A binder for this site must grip a surface made mostly of loops, where hydrophobic side chains lie among glycines, prolines and a few charges. Covering such a surface takes water away from its polar groups, a cost that must be repaid. The target is a thioredoxin-like fold domain-containing protein from Pseudomonadota, and the binder is a 91-residue minibinder.

Target sequence: MMKYIRSGLFALCIWMLSGLAVANPNIVSFAKNLHADAQLARQKGVPVLIIFTSLDCGYCERVMKDYLIPMQHNPDSAKKVLIRRVEISSDKPLIGFDGKQITSQQYAALMKIKLTPTIIVFTPDGMPAGDPLVGLGPEDYYGGYLDAAIDAGLTKMRPAAH

Starting binder: MRIRTLNDLFDFLKREEIREFFSEEYWRRFERVVDFMRRQFAHSPYNKGGEFVIDEDTAEQLLYNLLFRYGIPLPEENYERFLRLLRRAFE

Modelled complex:
């Protein structure tokens, strides 16, 4: 009886915590509450990277497997960015950066996302820090442009020096 | 020609009048990147049969990525001319 209650509470806590922060670096967590994600990102001084994905998108899986998941395991890159996934066709609820509830599909439509994978790096106020990365780019360039997009977000987090 | 679908866009990007914006070296690189992107999106379920409708804003974002994110920059004048041709193709 106690074991089932602890297991059920742990499962509920994991579900609720998915709306607040990502604890599992082996997956790219679905965004559930971008307002809470933005608060965490402000506390850490980092941007929020969103990958927009579609159902059965092999190139989305390649970006997550080959770039984003490794970044979550590398302490140097993990400390620079908060990474979330938005499924463009999902009608699951999402609290946006403004604190209002919409669906993931409605959020992707507001952001005008038509092609997947698409990566946008946001400042915590919900504004894009730069232009999107559309598609998986050529292997020689993509990692560098992904790093540059994150660094542009970090630069916009810094106040002007004196 | 008018661009309605994503395949229409990739066909447009390979037209002879687009070639004039590039040096021969950059044209060959642009062609290879366009072919790579065409193959990538051809494998996407939402683009089954090549009939995925694309809007002008998405086409401009993709063009910017192909040129400036993926290492095939154009002089500003040629980029502006390229954009004007692209926009007319959506009218």
């Amino acid at each position: 009886m106690m074991k089932y209650i602890r297991s059920g509470l742990f499962a509920l806590c994991i579900w609720m915590l998915s709306g607040l922060a990502v604890a599992n670096p082996n997956i790219v967590s679905f965004a559930k509450n971008l307002h809470a994600d933005a608060q965490l990102a402000r506390q850490k001084g980092v941007p929020v990277l969103i990958i927009f994905t579609s159902l059965d998108c092999g190139y989305c899986e390649r970006v997550m497997k080959d770039y984003l998941i490794p970044m979550q395991h590398n302490p140097d890159s993990a400390k620079k960015v908060l990474i979330r996934r938005v499924e463009i066709s999902s009608d699951k609820p999402l609290i946006g950066f403004d604190g209002k509830q919409i669906t993931s599909q409605q959020y992707a439509a507001l952001m005008k996302i038509k092609l997947t994978p698409t990566i946008i790096v946001f400042t915590p106020d919900g504004m894009p820090a730069g232009d999107p990365l559309v598609g998986l780019g050529p292997e020689d360039y993509y990692g560098g442009y992904l790093d540059a997009a994150i660094d542009a977000g970090l630069t916009k987090m810094r106040p002007a020096a004196h | 020609m008018r661009i309605r679908t994503l395949n229409d866009l990739f066909d447009f990007l390979k037209r002879e009048e687009i070639r004039e914006f590039f040096s021969e070296e950059y044209w060959r690189r642009f062609e290879r990147v366009v072919d790579f992107m065409r193959r990538q999106f051809a494998h996407s379920p939402y683009n089954k049969g090549g009939e995925f409708v694309i809007d002008e804003d998405t086409a401009e974002q993709l063009l910017y990525n192909l040129l400036f994110r993926y290492g095939i920059p154009l002089p500003e004048e040629n980029y502006e001319r390229f954009l004007r041709l692209l926009r007319r193709a959506f009218e």

All structures and binding changes here are computed, and none has been checked by measurement. Each mutant is built on and compared with the baseline, the best design so far. Changes always refer to binder residues.

## Position 47

Loop residue N47 has no steady contact with the target. What does N47->Y do?

It is predicted to boost binding, and Y47 joins the baseline. The tyrosine lies against target K114 and L115 and hydrogen-bonds to the K114 and T116 backbone and the T116 side chain. Its reach probably makes an idle position useful, although neighbouring binder Y46 gives up its own bond to T116.

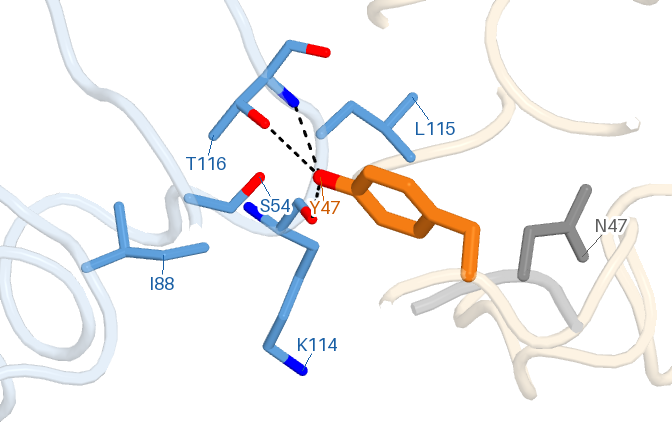
N47->Y near target K114, L115 and T116, with the old side chain gray, the new one orange and target residues blue. Here and below, any dashes link polar atoms that lie close in one sampled model; the text follows the consensus of the predictions, so the two can differ.

## Positions 36 and 46

In helix 3, F36 rests on target L136, G137 and P138, while loop residue Y46 touches target S54 and I88. How does F36->H with Y46->R fare?

The pair is predicted to strengthen binding, and both changes are kept. H36 hydrogen-bonds to the target's L136 backbone while still touching G137, and R46 bonds to the K114 backbone. Trading ring contacts for backbone hydrogen bonds may suit these loops, but neither change can be credited alone.

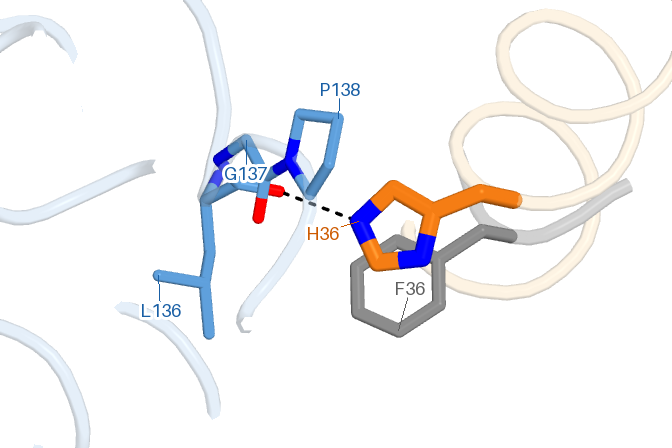
F36->H beside target L136, G137 and P138.

## Position 64

Y64, in helix 4, touches target D131 and hydrogen-bonds to it. What follows from Y64->K?

Predicted binding is about the same, so Y64 stays. Despite their opposite charges, the lysine only grazes D131. The tyrosine's bond is apparently dispensable, or its loss is offset elsewhere.

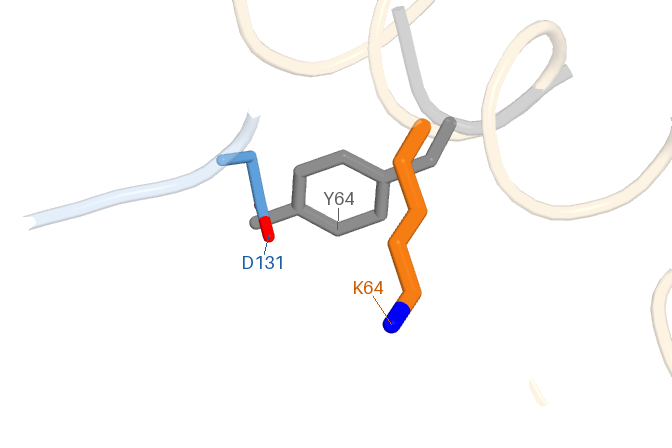
Y64->K beside target D131.

## Position 29

R29, in helix 3, has no steady target contact in this baseline. Does R29->K matter?

The change is predicted to leave binding essentially unaltered and is not kept. Lysine preserves the charge and likewise finds no lasting partner.

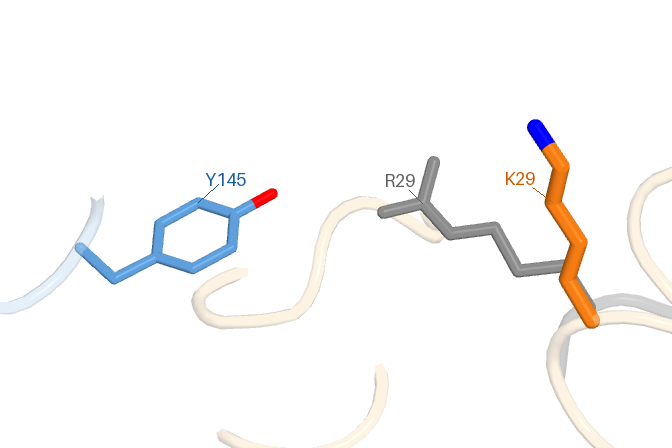
R29->K with target Y145.

## Position 58

T58, in helix 4, sits against target L115. What is the effect of T58->I?

This mutant is predicted to weaken binding and is set aside. Isoleucine touches both K114 and L115 of the target, but binder D55 and D57 lose their salt bridges to target K114 and K112, and binder L62 leaves L115. The extra bulk may displace these neighbours.

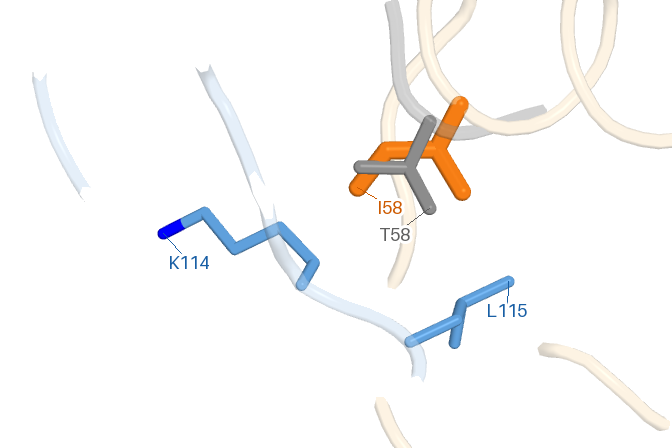
T58->I beside target K114 and L115.

## Position 40

Q40, in helix 3, fits against target Y59, G135 and L136 and hydrogen-bonds to the L136 backbone. What happens with Q40->Y?

It is predicted to diminish binding sharply, so Q40 remains. Tyrosine still touches Y59 and bonds to the target's T116 backbone, but loses G135 and L136. A rigid ring probably cannot follow the path that the slender glutamine takes.

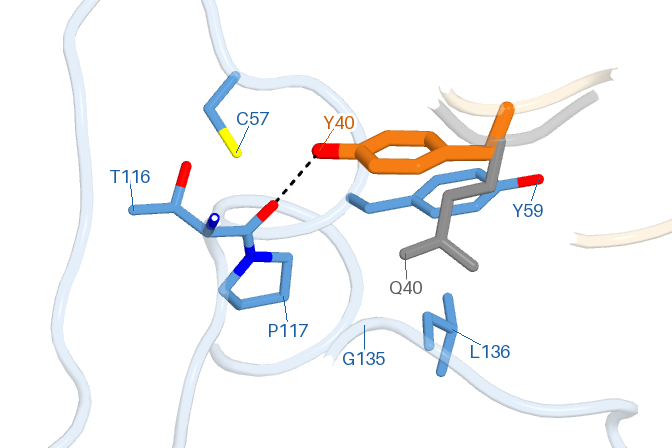
Q40->Y among target Y59, T116, G135 and L136.

## Position 69

R69, in helix 4, leans on target D131 and hydrogen-bonds to its backbone. How does R69->H compare?

Predicted binding holds roughly level, and the baseline stands. Histidine touches target D131 and L133 and bonds to the P132 backbone instead. Arginine's length and charge seem unnecessary here.

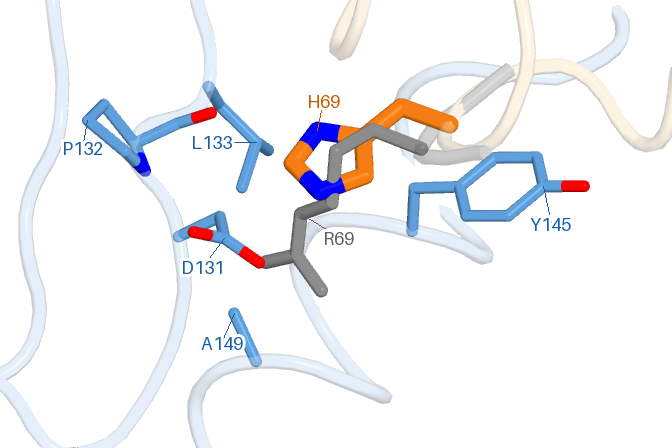
R69->H near target D131, P132 and L133.

## Position 37

M37, in helix 3, rests on target G135. What does M37->L bring?

The change is predicted to weaken binding and is dropped. Leucine only brushes target V134, G135 and L136. Shorter and branched, it probably struggles to reach a glycine, which has no side chain to meet it halfway.

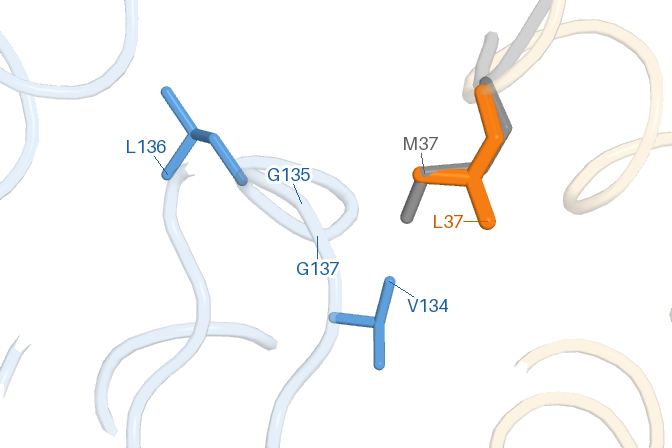
M37->L facing target V134, G135 and L136.

## Position 29 again

R29 still lacks a steady target partner. What if R29->Q removes its charge?

No appreciable shift in binding is predicted, and R29 stays. Glutamine makes no lasting contact either. Together with the lysine mutant, this suggests that the position contributes little.

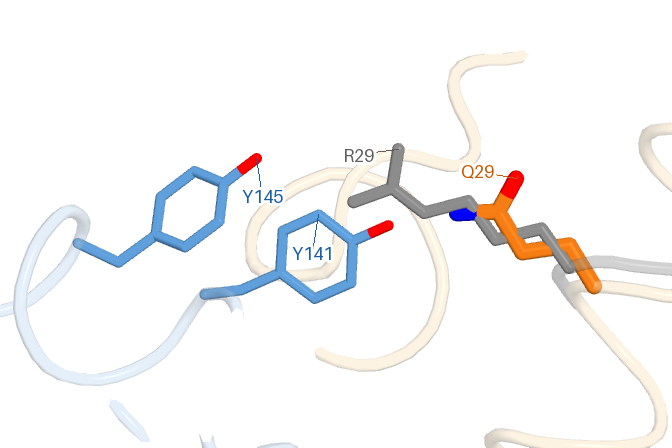
R29->Q with target Y141 and Y145.

## Positions 40, 46 and 58

Q40 contacts target Y59, G135 and L136, R46 bonds to the target's K114 backbone, and T58 touches target L115. How do Q40->H, R46->N and T58->H fare together?

They are predicted to weaken binding greatly, and none is kept. N46 hydrogen-bonds to target S54, L55 and D56. H58 shifts to target K112 and K114, while binder D57 loses its salt bridge. H40 behaves like the earlier tyrosine, bonding to target T116 and leaving G135 and L136. That resemblance makes it a suspect, though the blame cannot be divided.

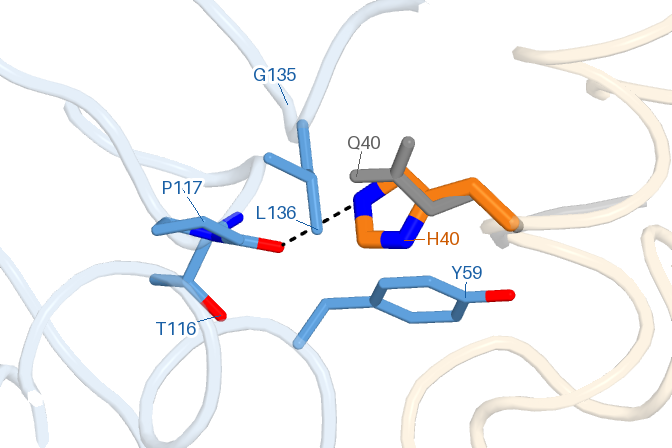
Q40->H among target Y59, T116, G135 and L136.

## Position 37 again

M37 has target G135 as its steady contact. What comes of M37->Y?

Tyrosine is predicted to boost binding and enters the baseline. It lies across target G135 and G137 and hydrogen-bonds to the V134 backbone, a bond that binder Y70 gives up. It probably has the reach that leucine lacks, and its flat ring suits a glycine-rich surface.

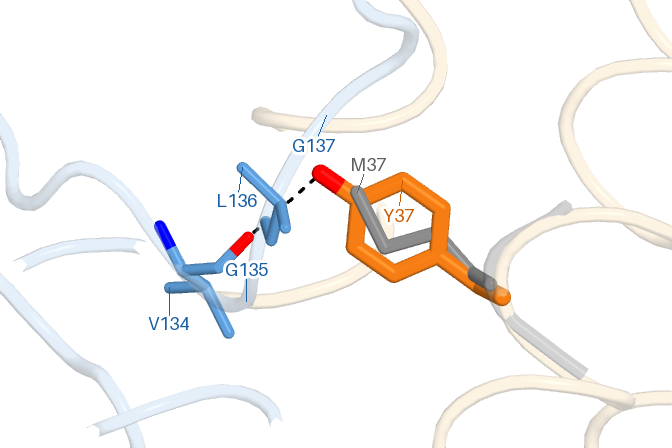
M37->Y facing target V134, G135 and G137.

## Position 65

N65, in helix 4, touches target L133 and V134 and hydrogen-bonds to the P132 and V134 backbone. What does N65->S do?

Predicted binding hardly moves, so N65 is retained. Serine loses the L133 contact but makes the same backbone bonds, which suggests that a small polar side chain is enough.

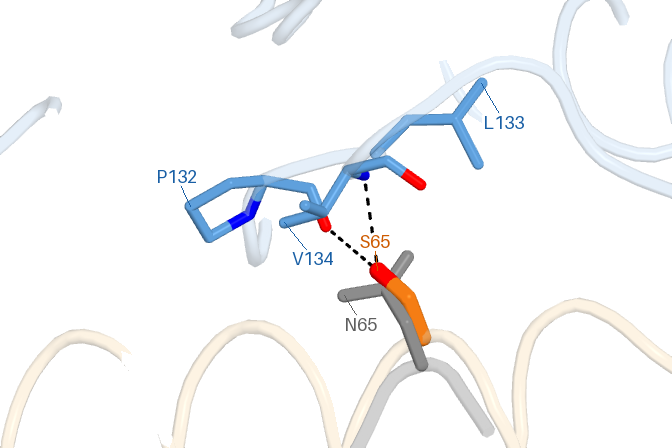
N65->S beside target P132, L133 and V134.

## Position 52

Loop residue F52 only skims target K114. What is the result of F52->M?

The mutant is predicted to diminish binding and is discarded. Methionine makes only glancing contact with target K114 and L115, and binder Y47 loses its bond to the K114 backbone. Direct contacts explain little here, but the phenylalanine may brace the loop carrying Y47.

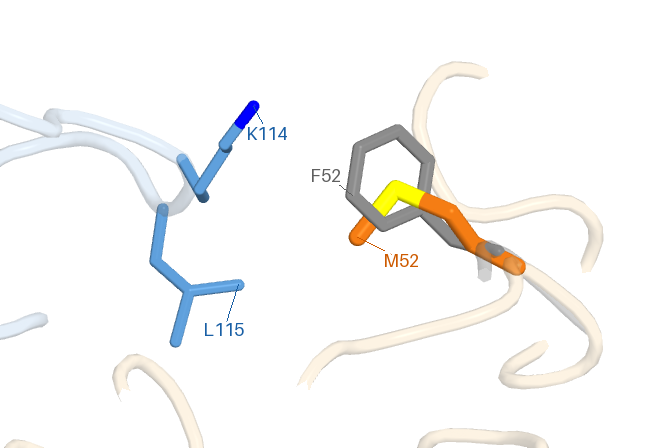
F52->M near target K114 and L115.

## Positions 37, 65 and 69

Y37 covers target G135 and G137 and bonds to V134, and N65 bonds to target P132 and V134. R69 now touches target L133 and Y145 and bonds to the D131 and P132 backbone. What happens with Y37->M, N65->S and R69->G combined?

The combination is predicted to strengthen binding and becomes the baseline. M37 returns to G135, S65 preserves the backbone bonds, and G69 scarcely meets the target. Elsewhere, binder V33 gains contact with target P138, and binder H36 bonds to the G137 backbone. Since serine alone is neutral and tyrosine earlier beats methionine, removing the arginine may let the helices settle better, but no mutant isolates that change.

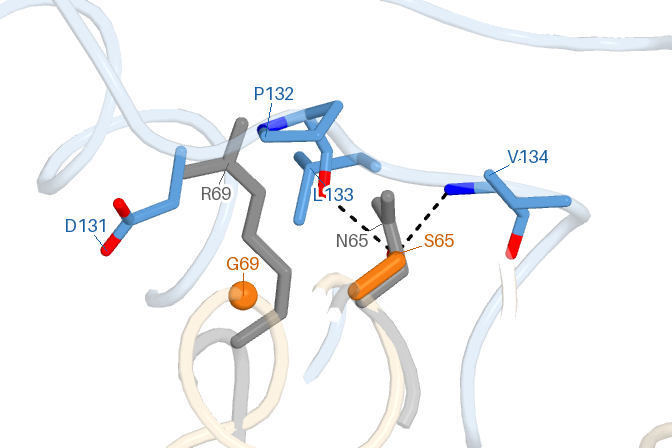
R69->G and N65->S near target D131, P132, L133 and V134, with the old binder laid onto the new pose.

## Position 40 again

Q40 still touches target Y59, G135 and L136 and bonds to the L136 backbone. How does Q40->F fare?

Phenylalanine is predicted to weaken binding and is not adopted. It keeps those neighbours and adds target P117, but cannot make the hydrogen bond, and binder V33 leaves target P138. The ring may be too bulky for the helix to sit as before.

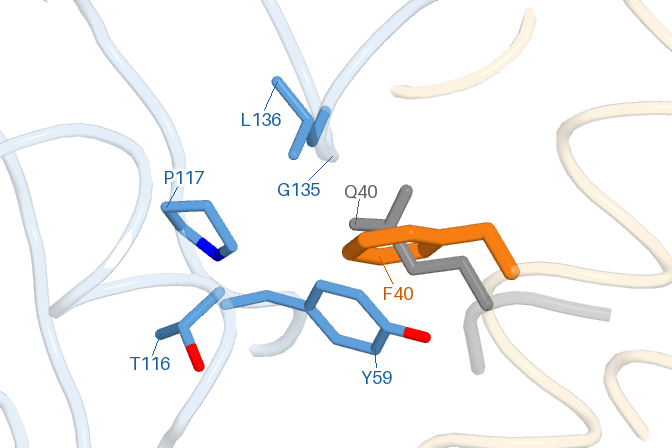
Q40->F among target Y59, P117, G135 and L136.

## Positions 32, 40 and 62

R32 in helix 3 has no steady target contact, Q40 meets target Y59, G135 and L136, and L62 in helix 4 touches target L115 and V134. What do R32->Q, Q40->M and L62->F do together?

Binding is predicted to stay much the same, and the baseline is unchanged. Q32 remains unengaged, while M40 and F62 touch the same residues as their predecessors. Methionine lacks the bond to L136, so a slim, flexible shape may matter more at 40 than that bond, unless the other changes mask a loss.

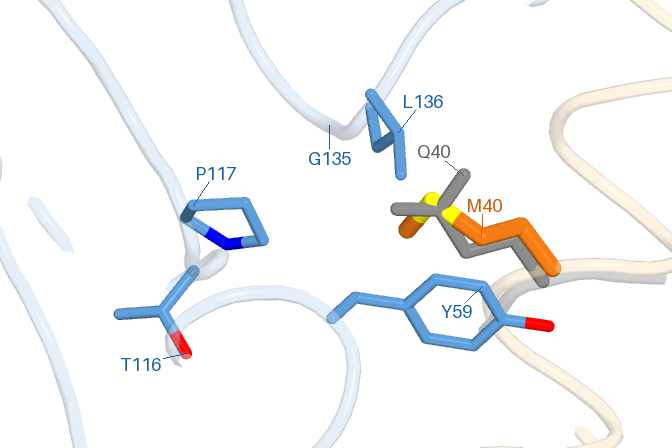
Q40->M among target Y59, G135 and L136.

## Positions 47 and 70

Y47 touches target L115 and bonds to K114 and T116. Y70, in helix 4, nestles among target L133, G137, Y142 and Y145 and bonds to the V134, G135 and G137 backbone. What follows from Y47->G with Y70->M?

The pair is predicted to diminish binding severely and is rejected. G47 has no steady contact. M70 still touches G137 and Y145, but loses the bonds to the loop backbone. Each change probably removes an anchor, though their shares are unknown.

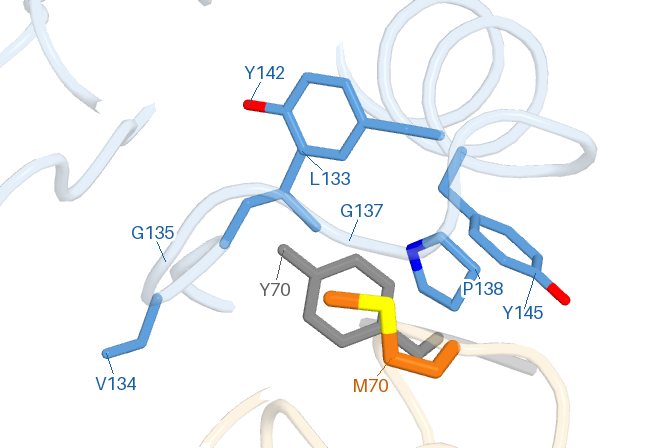
Y70->M near target V134, G135, G137, Y142 and Y145.

## Positions 40, 64 and 70

Q40 and Y70 both bond to the target's V134 to G137 stretch, and Y64 touches target D131 and P132 and bonds to D131. How do Q40->P, Y64->T and Y70->L fare?

Together they are predicted to weaken binding drastically, and the baseline stays. P40 keeps only target Y59, T64 only D131, and L70 touches G137 and P138. All three positions lose their hydrogen bonds to the target, and proline may also distort helix 3. No single cause can be picked out.

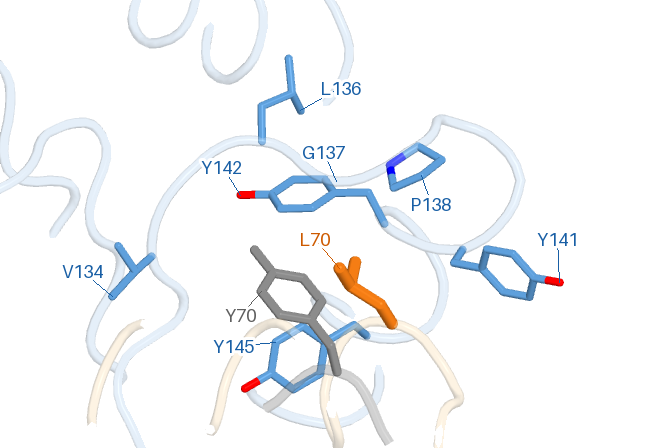
Y70->L near target G137, P138, Y142 and Y145.

## What the target asks of a binder

The best design overall carries F36->H, Y46->R, N47->Y, N65->S and R69->G. It has a confidently modelled interface and is predicted to bind far more strongly than the starting binder.

Final binder: MRIRTLNDLFDFLKREEIREFFSEEYWRRFERVVDHMRRQFAHSPRYKGGEFVIDEDTAEQLLYSLLFGYGIPLPEENYERFLRLLRRAFE

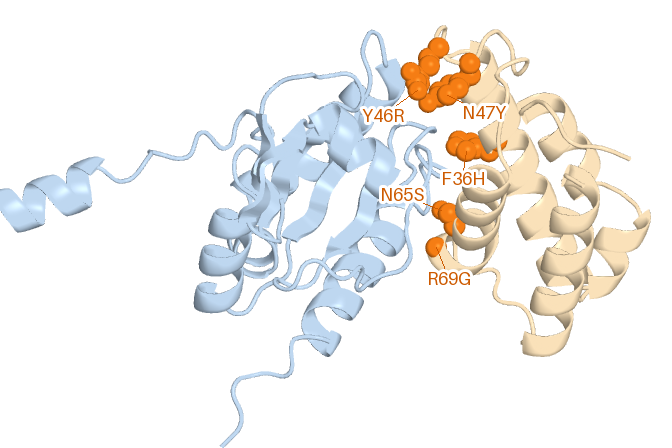
The whole final complex, with the target pale blue, the binder pale orange and side chains that differ from the start as orange spheres.

The predictions favor side chains that lie close against the target's loops while hydrogen-bonding to their backbone. At the target's K112 to T116 loop, that means tyrosine at binder position 47. Binder L6, F41, T58 and L62 surround target L115, while binder D55 and D57 pair with the nearby lysines.

Along the target's P132 to P138 loop, the favored binder has histidine at 36, a small polar residue at 65 and tyrosine at 70, although 36 and 70 are only changed alongside other positions. Position 37 appears to need the reach of methionine or tyrosine, and position 40 a slim side chain such as glutamine or perhaps methionine. Positions 29 and 64 tolerate the single changes tried, and 69 needs no long side chain.

The predictions argue against rings at 40, leucine at 37, added bulk at 58, methionine in place of F52, and combinations that strip away the hydrogen bonds of Y47 or Y70. A new contact can cost a neighbour its own, so each change is best judged across the whole interface.